# Side-chain swaps in a minibinder against 50S ribosomal protein L16 arginine hydroxylase

A phenylalanine on a proline-rich loop is the landmark of this site, with side chains from both binder helices gathered around it. The target is 50S ribosomal protein L16 arginine hydroxylase from Pseudomonadota, and the binder has 71 residues.

Target sequence: MGNQVLGSLGIKTFLQHYWQKKAHLFQQTVPDFLGFLTAKEIKQLATQKDVQSRLVIRQGKNYTLNHGPFRPIDLKGLGNKNWTLLIQSLNHWLPEADSLLQDFRFIPYARLDDIMVSYATPGGGVGPHYDHYDVFLLQGYGVRRWQIANTEDLAIRPNQSLKLLQRFKAQQTWDLEAGDMLYLPPKWAHHGIAQTECFTYSIGFRAPTYQEWVNAMLDYLRDEFQIEGNYTDPNLKEQRHPAKLPDELIDQVYAITQKIKWGKKDIANMVGRYLSEPKPHVFFDPEFEPVSLLQFSQHWAKYGLRLDAKTQILFHQAHFFINGEKLTPPINCFPLLTKLADHKILSPMEKSKQPKELTLLLHEWYTQGWLHLG

Starting binder: GKLELFELVWNRRTKQFEKFVADLYRQYLKDARAGKGLALEIYEDELERQYALFADRQERLYEKFMAAVRK

This is the structural model for those sequences.
């Protein structure tokens, strides 16, 4: 069963013709969707220390950016026009947003990032820009005008706190109403202008740069390879040029570094650890007074288990990666761990059917705050 | 026990924060090389904000741990 967010287009057609290829407007494919928040509620989220928020104020063609958390006084006096309040990773804070994010699991979780919500007053927006990643722009309450362009001219204004296009000329324009959704592939220029007070839910995707992959691989190599010994030159000869690097020094270093060899298995391990690692602003609250293993098992039997909304878990072959940590569980744990990874929950299961090794592992995740009693 | 869990979480958060601070500095260097005139000020403001948030998070972890130990 595919999800319904793509409407009659269907997942297969979308992936074949649109994903990473061209923009597409989904009209009323999420009917009755108004969003999850009132203006008062999003303002409350923006005051919380653990919630990433931003405030963008437009004055003509100029945009200013302020980072939260905000004090209530910072949000008073903004008026009723030309500003936008954004909450990053809404799926960490609202179960409904997490459920919406999971409706996009026809794309691998490894590519899925988060849901950002914007609340804008008329004239509000974040200015014309582009992203290096795919996005779905789901319209909630209100009306937002979206202008887009597939253009080679992506020059960015200098000296701005926001990444703004120097020049933008719309090639297509739509007014999105509640339940409409716009898909944009990478590098498509776009400009969203609130026509009314409105909410937009942005489903974002991960597109690490090649340099980020190289950096992650270098970190992996540093951690995984230990080479013993010190430089030696017992056959050193008299030097004519003391500042010259000896060829034999370079040769010895070359020989040592040639011992560092890796394959696709190492790449899979690096990728799994890197992509499951929590973002810097994400933290978990450990349980210093956990229920006993027996009580945990009994609760699982009655109510099931669920991952924390911030937990990221991936797998490849025999390896699982959770919150940046790799494990290779016993084979009898794979069916339930695969279900937990794919669905973020485990259904109730009689204690006698619970694999012992899995119950111990899940209890440990529970004590770290990565998983919760259902 | 409780101390072992506290140390695990404390150290994990610290390592992740140190990595994040290093990434902020790399972003500053990229911005400065690109000629962004406010690059240093943006970096210093963000760094100060992030240290304050991190300190608050670690303080709350410690207080939760101490409340559990006192029982």
């Amino acid at each position: 069963m595919g999800n319904q967010v793509l409407g009659s287009l269907g997942i297969k057609t979308f992936l074949q013709h649109y994903w990473q290829k061209k923009a597409h407007l989904f009209q009323q494919t999420v009917p009755d969707f108004l969003g999850f928040l009132t203006a008062k509620e999003i303002k409350q989220l923006a005051t919380q220390k653990d919630v990433q928020s931003r405030l963008v104020i437009r004055q003509g063609k100029n945009y200013t950016l302020n980072h939260g958390p905000f004090r209530p006084i910072d949000l008073k006096g903004l008026g009723n026009k030309n500003w936008t309040l954004l909450i990053q990773s809404l799926n960490h804070w609202l179960p409904e947003a997490d459920s919406l994010l999971q409706d996009f699991r026809f794309i691998p979780y490894a590519r899925l990032d988060d849901i950002m919500v914007s609340y804008a007053t008329p004239g509000g927006g974040v200015g014309p820009h582009y992203d290096h990643y795919d996005v779905f722009l789901l319209q909630g309450y209100g009306v937002r005008r979206w202008q887009i362009a597939n253009t080679e001219d992506l020059a960015i204004r200098p000296n701005q706190s926001l990444k703004l296009l120097q020049r933008f000329k719309a090639q297509q324009t739509w007014d999105l109403e509640a339940g409409d959704m716009l898909y944009l592939p990478p590098k498509w220029a776009h400009h969203g202008i609130a026509q009314t007070e409105c909410f937009t839910y942005s489903i974002g995707f991960r597109a690490p740069t090649y340099q980020e992959w190289v950096n992650a691989m270098l970190d992996y190599l540093r951690d995984e390879f230990q080479i013993e010994g010190n430089y030696t030159d017992p056959n050193l000869k008299e030097q004519r040029h003391p500042a010259k690097l000896p060829d034999e020094l370079i040769d010895q270093v070359y020989a040592i570094t040639q011992k560092i060899k890796w394959g696709k298995k190492d790449i899979a391990n690096m990728v799994g650890r890197y992509l499951s690692e929590p973002k810097p602003h994400v933290f978990f609250d450990p349980e210093f007074e956990p229920v006993s293993l027996l009580q945990f098992s009994q609760h699982w039997a009655k109510y099931g288990l669920r991952l924390d909304a911030k937990t990221q878990i991936l797998f490849h072959q025999a390896h699982f990666f959770i919150n940046g940590e790799k494990l290779t569980p016993p084979i009898n744990c794979f069916p339930l761990l695969t279900k937990l990874a794919d669905h973020k929950i485990l259904s109730p299961m009689e204690k006698s059917k619970q694999p012992k090794e899995l119950t111990l592992l899940l209890h440990e995740w529970y004590t770290q705050g990565w998983l919760h009693l259902g | 026990g409780k101390l072992e869990l506290f140390e695990l979480v404390w150290n994990r958060r610290t390592k992740q924060f140190e990595k994040f601070v290093a990434d902020l500095y790399r972003q500053y260097l990229k911005d400065a090389r690109a000629g962004k005139g406010l690059a240093l000020e943006i970096y210093e403001d963000e760094l100060e904000r992030q240290y304050a948030l991190f300190a608050d998070r670690q303080e709350r972890l410690y207080e939760k741990f101490m409340a559990a130990v006192r029982k």

That phenylalanine is target F288, surrounded by binder K2, L5 and F6 on helix 1 and L61, K64, F65 and A68 on helix 2. All structures here are predicted, and the binding outcomes are computed from them rather than measured. Each round is compared with the template, meaning the best design so far.

## Round 1: L61M

If L61M is made, the binder is predicted to bind about equally well. Leucine lies against target P286 and F288, and methionine touches the same pair, so either greasy side chain seems adequate. The template keeps L61.

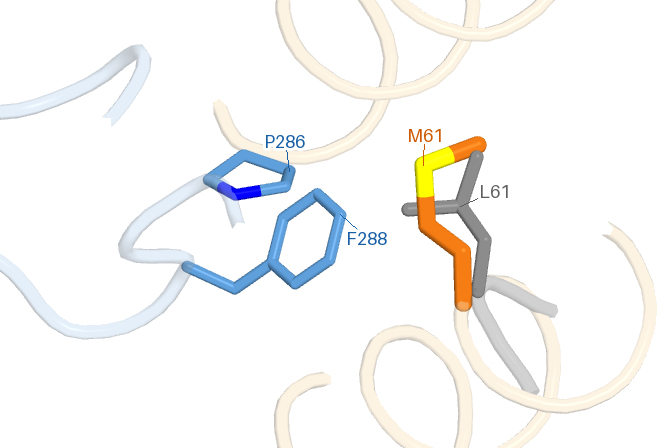
L61M beside target P286 and F288, with the old side chain gray, the new one orange and target residues blue. Each close-up shows one of several predicted models, with close polar atoms joined by dashes; the description keeps to bonds found in a majority of the models.

## Round 2: R49V

The R49V variant's predicted affinity stays level with the template. On helix 2, arginine rests against target H67 and hydrogen bonds to the backbone of target G68, whereas valine makes no lasting contact. Those interactions apparently add little, and R49 stays.

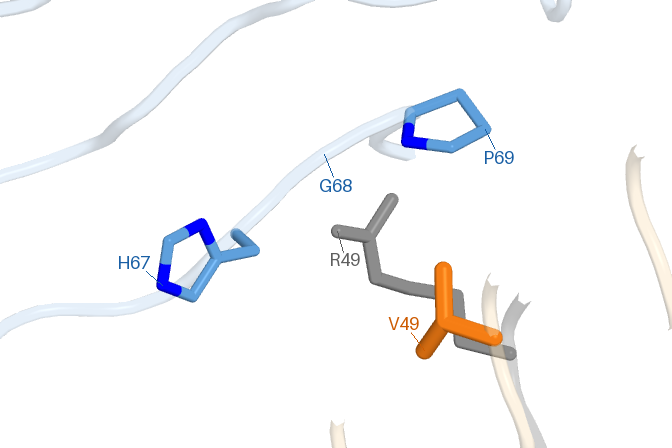
R49V with target H67, G68 and P69.

## Round 3: R13N

According to the structural model, R13N increases binding. This helix 1 arginine touches target F283, hydrogen bonds to the F284 backbone and forms a salt bridge with D285. Asparagine keeps only the F283 contact.

Elsewhere, binder R57 picks up the D285 salt bridge and binder L38 meets target Q160, while binder K71 loses its packing against target E289. Perhaps the shorter, neutral side chain relieves crowding between two arginines. R13N joins the template.

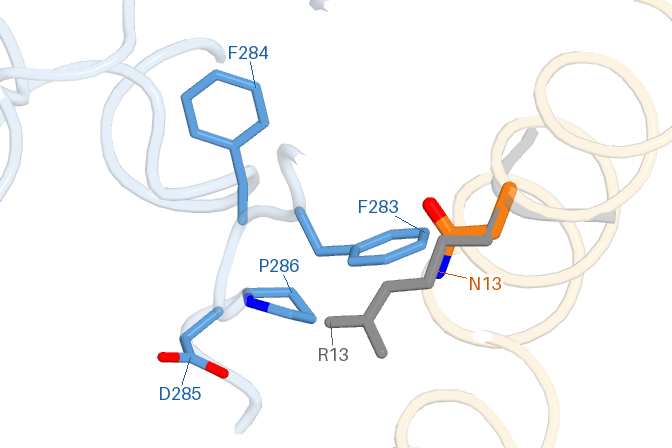
R13N alongside target F283, F284, D285 and P286.

## Round 4: E48G

The computed outcome of E48G is a gain in binding. Neither residue at this helix 2 position holds a contact with the target, so local contacts don't explain it. Nearby, binder Q50 now touches target P280 and hydrogen bonds to its backbone, and binder L53 settles against target F283. Glycine usually destabilizes helices, but here it may let the helix seat differently. The swap carries forward.

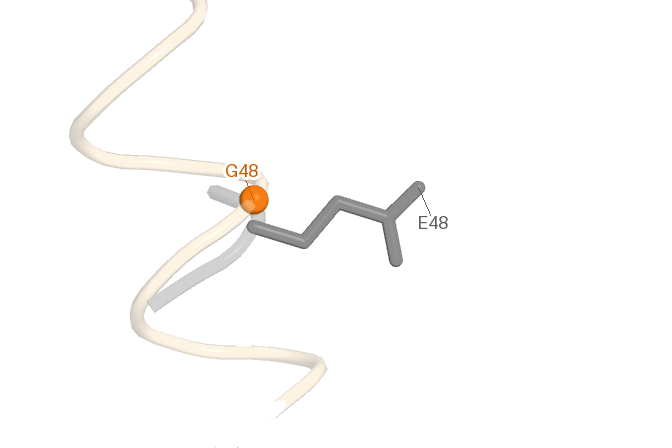
E48G, with no target residue near enough to draw.

## Round 5: L5Q+D56N

Where L5Q+D56N is made, predicted affinity drops. Binder L5 nestles among target P286, F288, T367 and Q368. Glutamine loses Q368 but keeps the others and hydrogen bonds to the T367 backbone. On helix 2, D56 forms a salt bridge with target K49, despite the like charge of target D50 nearby, while asparagine only grazes K49.

The cost could come from a polar amide in a greasy spot, the missing salt bridge, or both. Neither swap is kept.

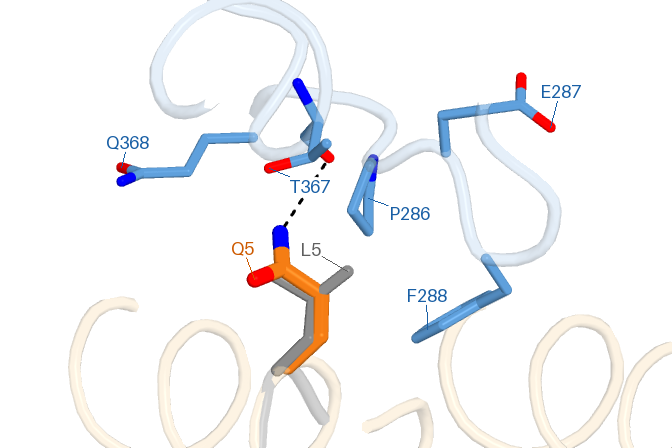
L5Q among target P286, F288, T367 and Q368.

## Round 6: F65Y

With F65Y, the binder is expected to bind about as well as the template. Both rings lie against target F288, and the added hydroxyl finds no partner on the target. F65 stays.

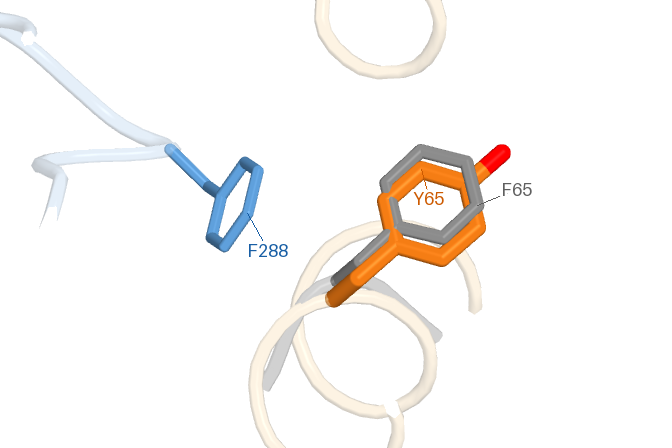
F65Y next to target F288.

## Round 7: Q16E+K71D

The Q16E+K71D variant's modelled affinity sinks below the template's. In the template, Q16 on helix 1 touches target P280 and hydrogen bonds to the backbone of K279, P280 and V282. Glutamate merely brushes target P278, plausibly because it cannot donate hydrogen bonds to backbone carbonyls.

At the binder's C terminus, K71 leans on target E289 and forms a salt bridge with it. Aspartate reverses the charge and loses the contact. Either swap could be responsible, and both are dropped.

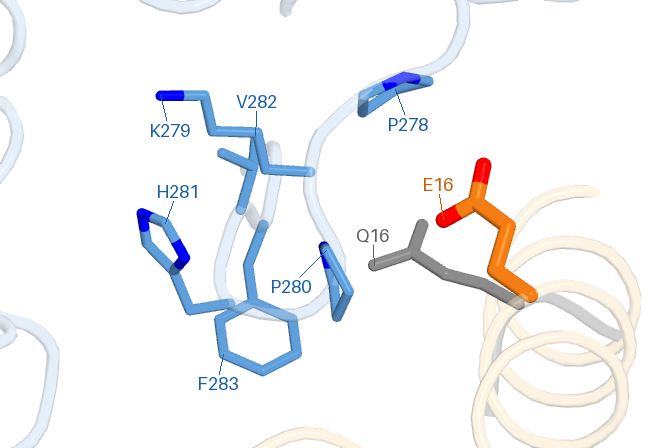
Q16E beside the target loop from P278 to F283.

## Round 8: V21A+R57V

In the structural model, V21A+R57V increases binding. Position 21 on helix 1 has no stable target contact before or after. At position 57, valine keeps the packing against target F283 but gives up salt bridges with target D50 and D285. Binder K64 now pairs with D285.

A compact nonpolar group may suit the space beside F283, although the two swaps aren't tested separately. Both enter the template.

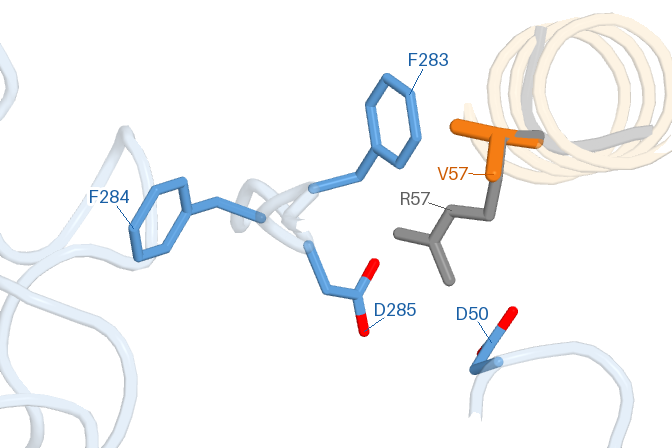
R57V with target D50, F283, F284 and D285.

## Round 9: F65W

The predicted outcome of F65W is no real change in binding. Tryptophan sits against target F288 as phenylalanine does, while binder L38 loses touch with target N159. The larger ring reaches no new partner, and the template keeps F65.

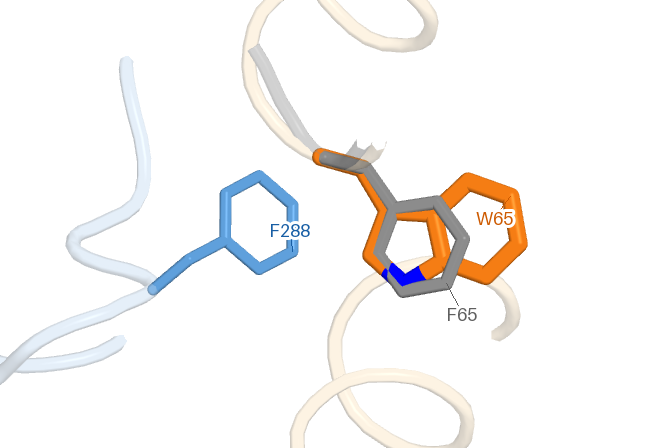
F65W next to target F288.

## Round 10: V57Y

Where V57Y is made, computed affinity falls. Tyrosine retains valine's contact with target F283 and adds both packing and a backbone hydrogen bond with F284, so the contacts alone don't explain the loss. Fitting a bulky ring here may cost more than it returns. V57 stays.

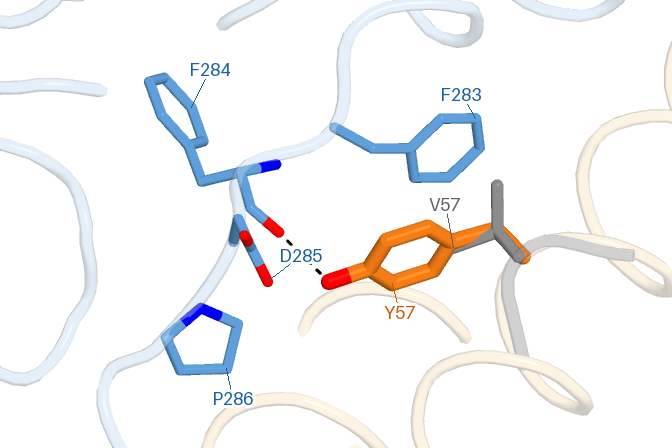
V57Y alongside target F283, F284, D285 and P286.

## Round 11: L53F

If L53F is made, the binder is predicted to bind far worse. Leucine on helix 2 fits against target H281 and F283, but phenylalanine holds neither, and binder Q16 also loses its packing against target P280. The ring is probably the wrong size or shape and disturbs how the binder sits on the loop. The template keeps L53.

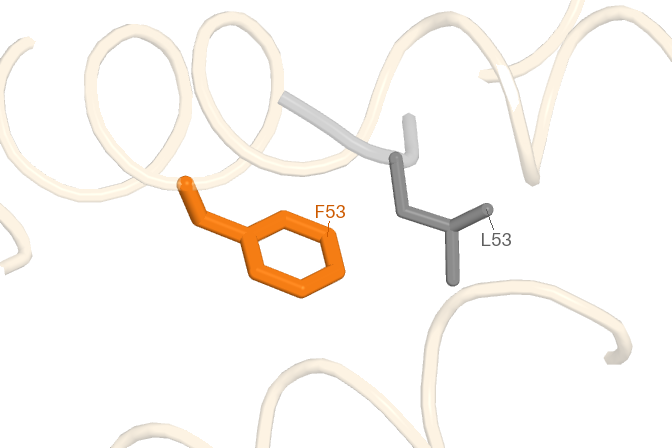
L53F, with the old binder laid onto the new pose and no target residue near enough to draw.

## Round 12: F65Y

On the current template, the F65Y variant's predicted affinity again stays level. Tyrosine preserves the contact with target F288, suggesting that any of the three aromatic side chains serves here. F65 remains.

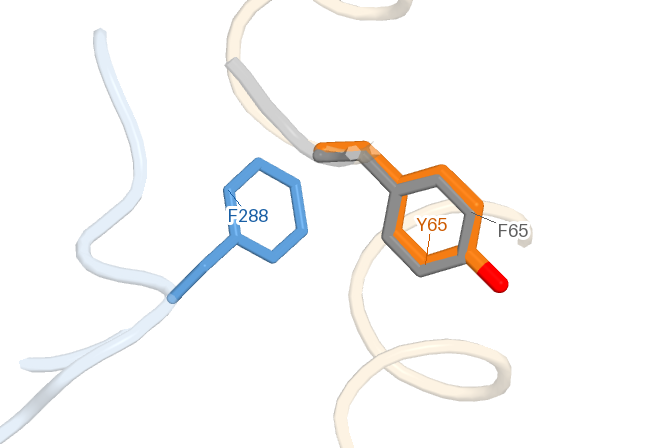
F65Y and target F288.

## Round 13: L5F+F6I

According to the model, L5F+F6I sharply decreases binding. In the template, binder L5 contacts target P286, F288, T367 and Q368, and binder F6 flanks F288. The variant cannot be placed reliably on the target, so its contacts are unknown. A ring at position 5 might overfill the space, or a branched isoleucine at 6 might fit the helix poorly. Neither swap is kept.

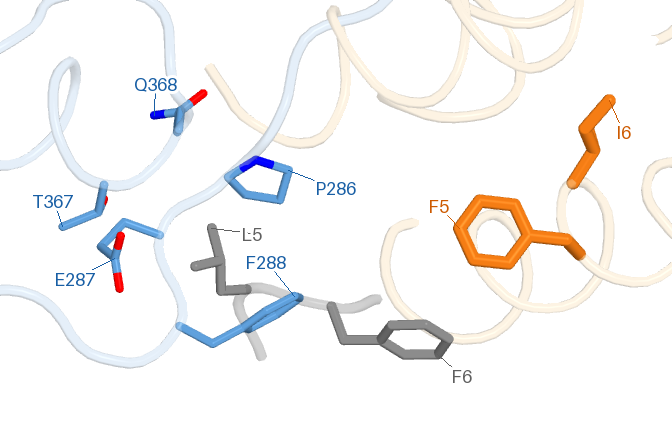
L5F+F6I laid onto the earlier design's pose, with target P286, F288, T367 and Q368.

## The resulting design

The best design in this series carries R13N+V21A+E48G+R57V, and its predicted binding is far better than that of the start.

Final binder: GKLELFELVWNRNTKQFEKFAADLYRQYLKDARAGKGLALEIYEDELGRQYALFADVQERLYEKFMAAVRK

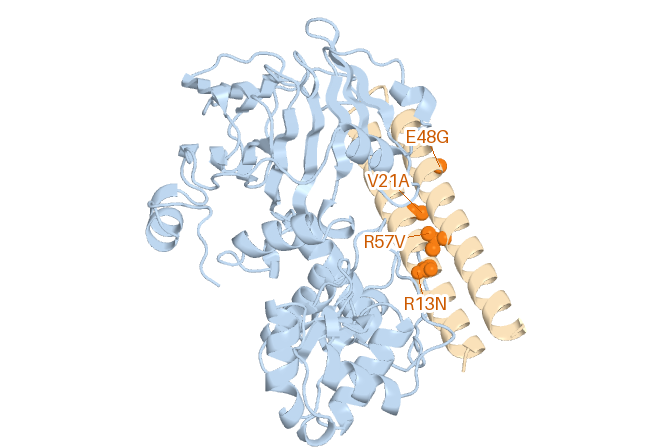
The whole final complex, with the target pale blue, the binder pale orange and side chains that differ from the start as orange spheres.

## What this target wants

The predictions favor a largely nonpolar cradle around target P286 and F288: leucine at binder position 5, phenylalanine at 6, leucine or methionine at 61, and an aromatic at 65. Around target F283 they favor modest side chains, namely binder N13, L53 and V57. Glycine is preferred over glutamate at 48, apparently through an indirect effect.

In the best model, binder Q16 and Q50 hydrogen bond to the target backbone around P280. Salt bridges link binder R12, D56, R60, K64 and K71 to target E325, K49, D50, D285 and E289, respectively, though none is tested alone.

The predictions argue against aromatic bulk at 53 or 57, and against the pairs L5Q+D56N, Q16E+K71D and L5F+F6I. Near target F283, fit seems to matter more than extra contacts.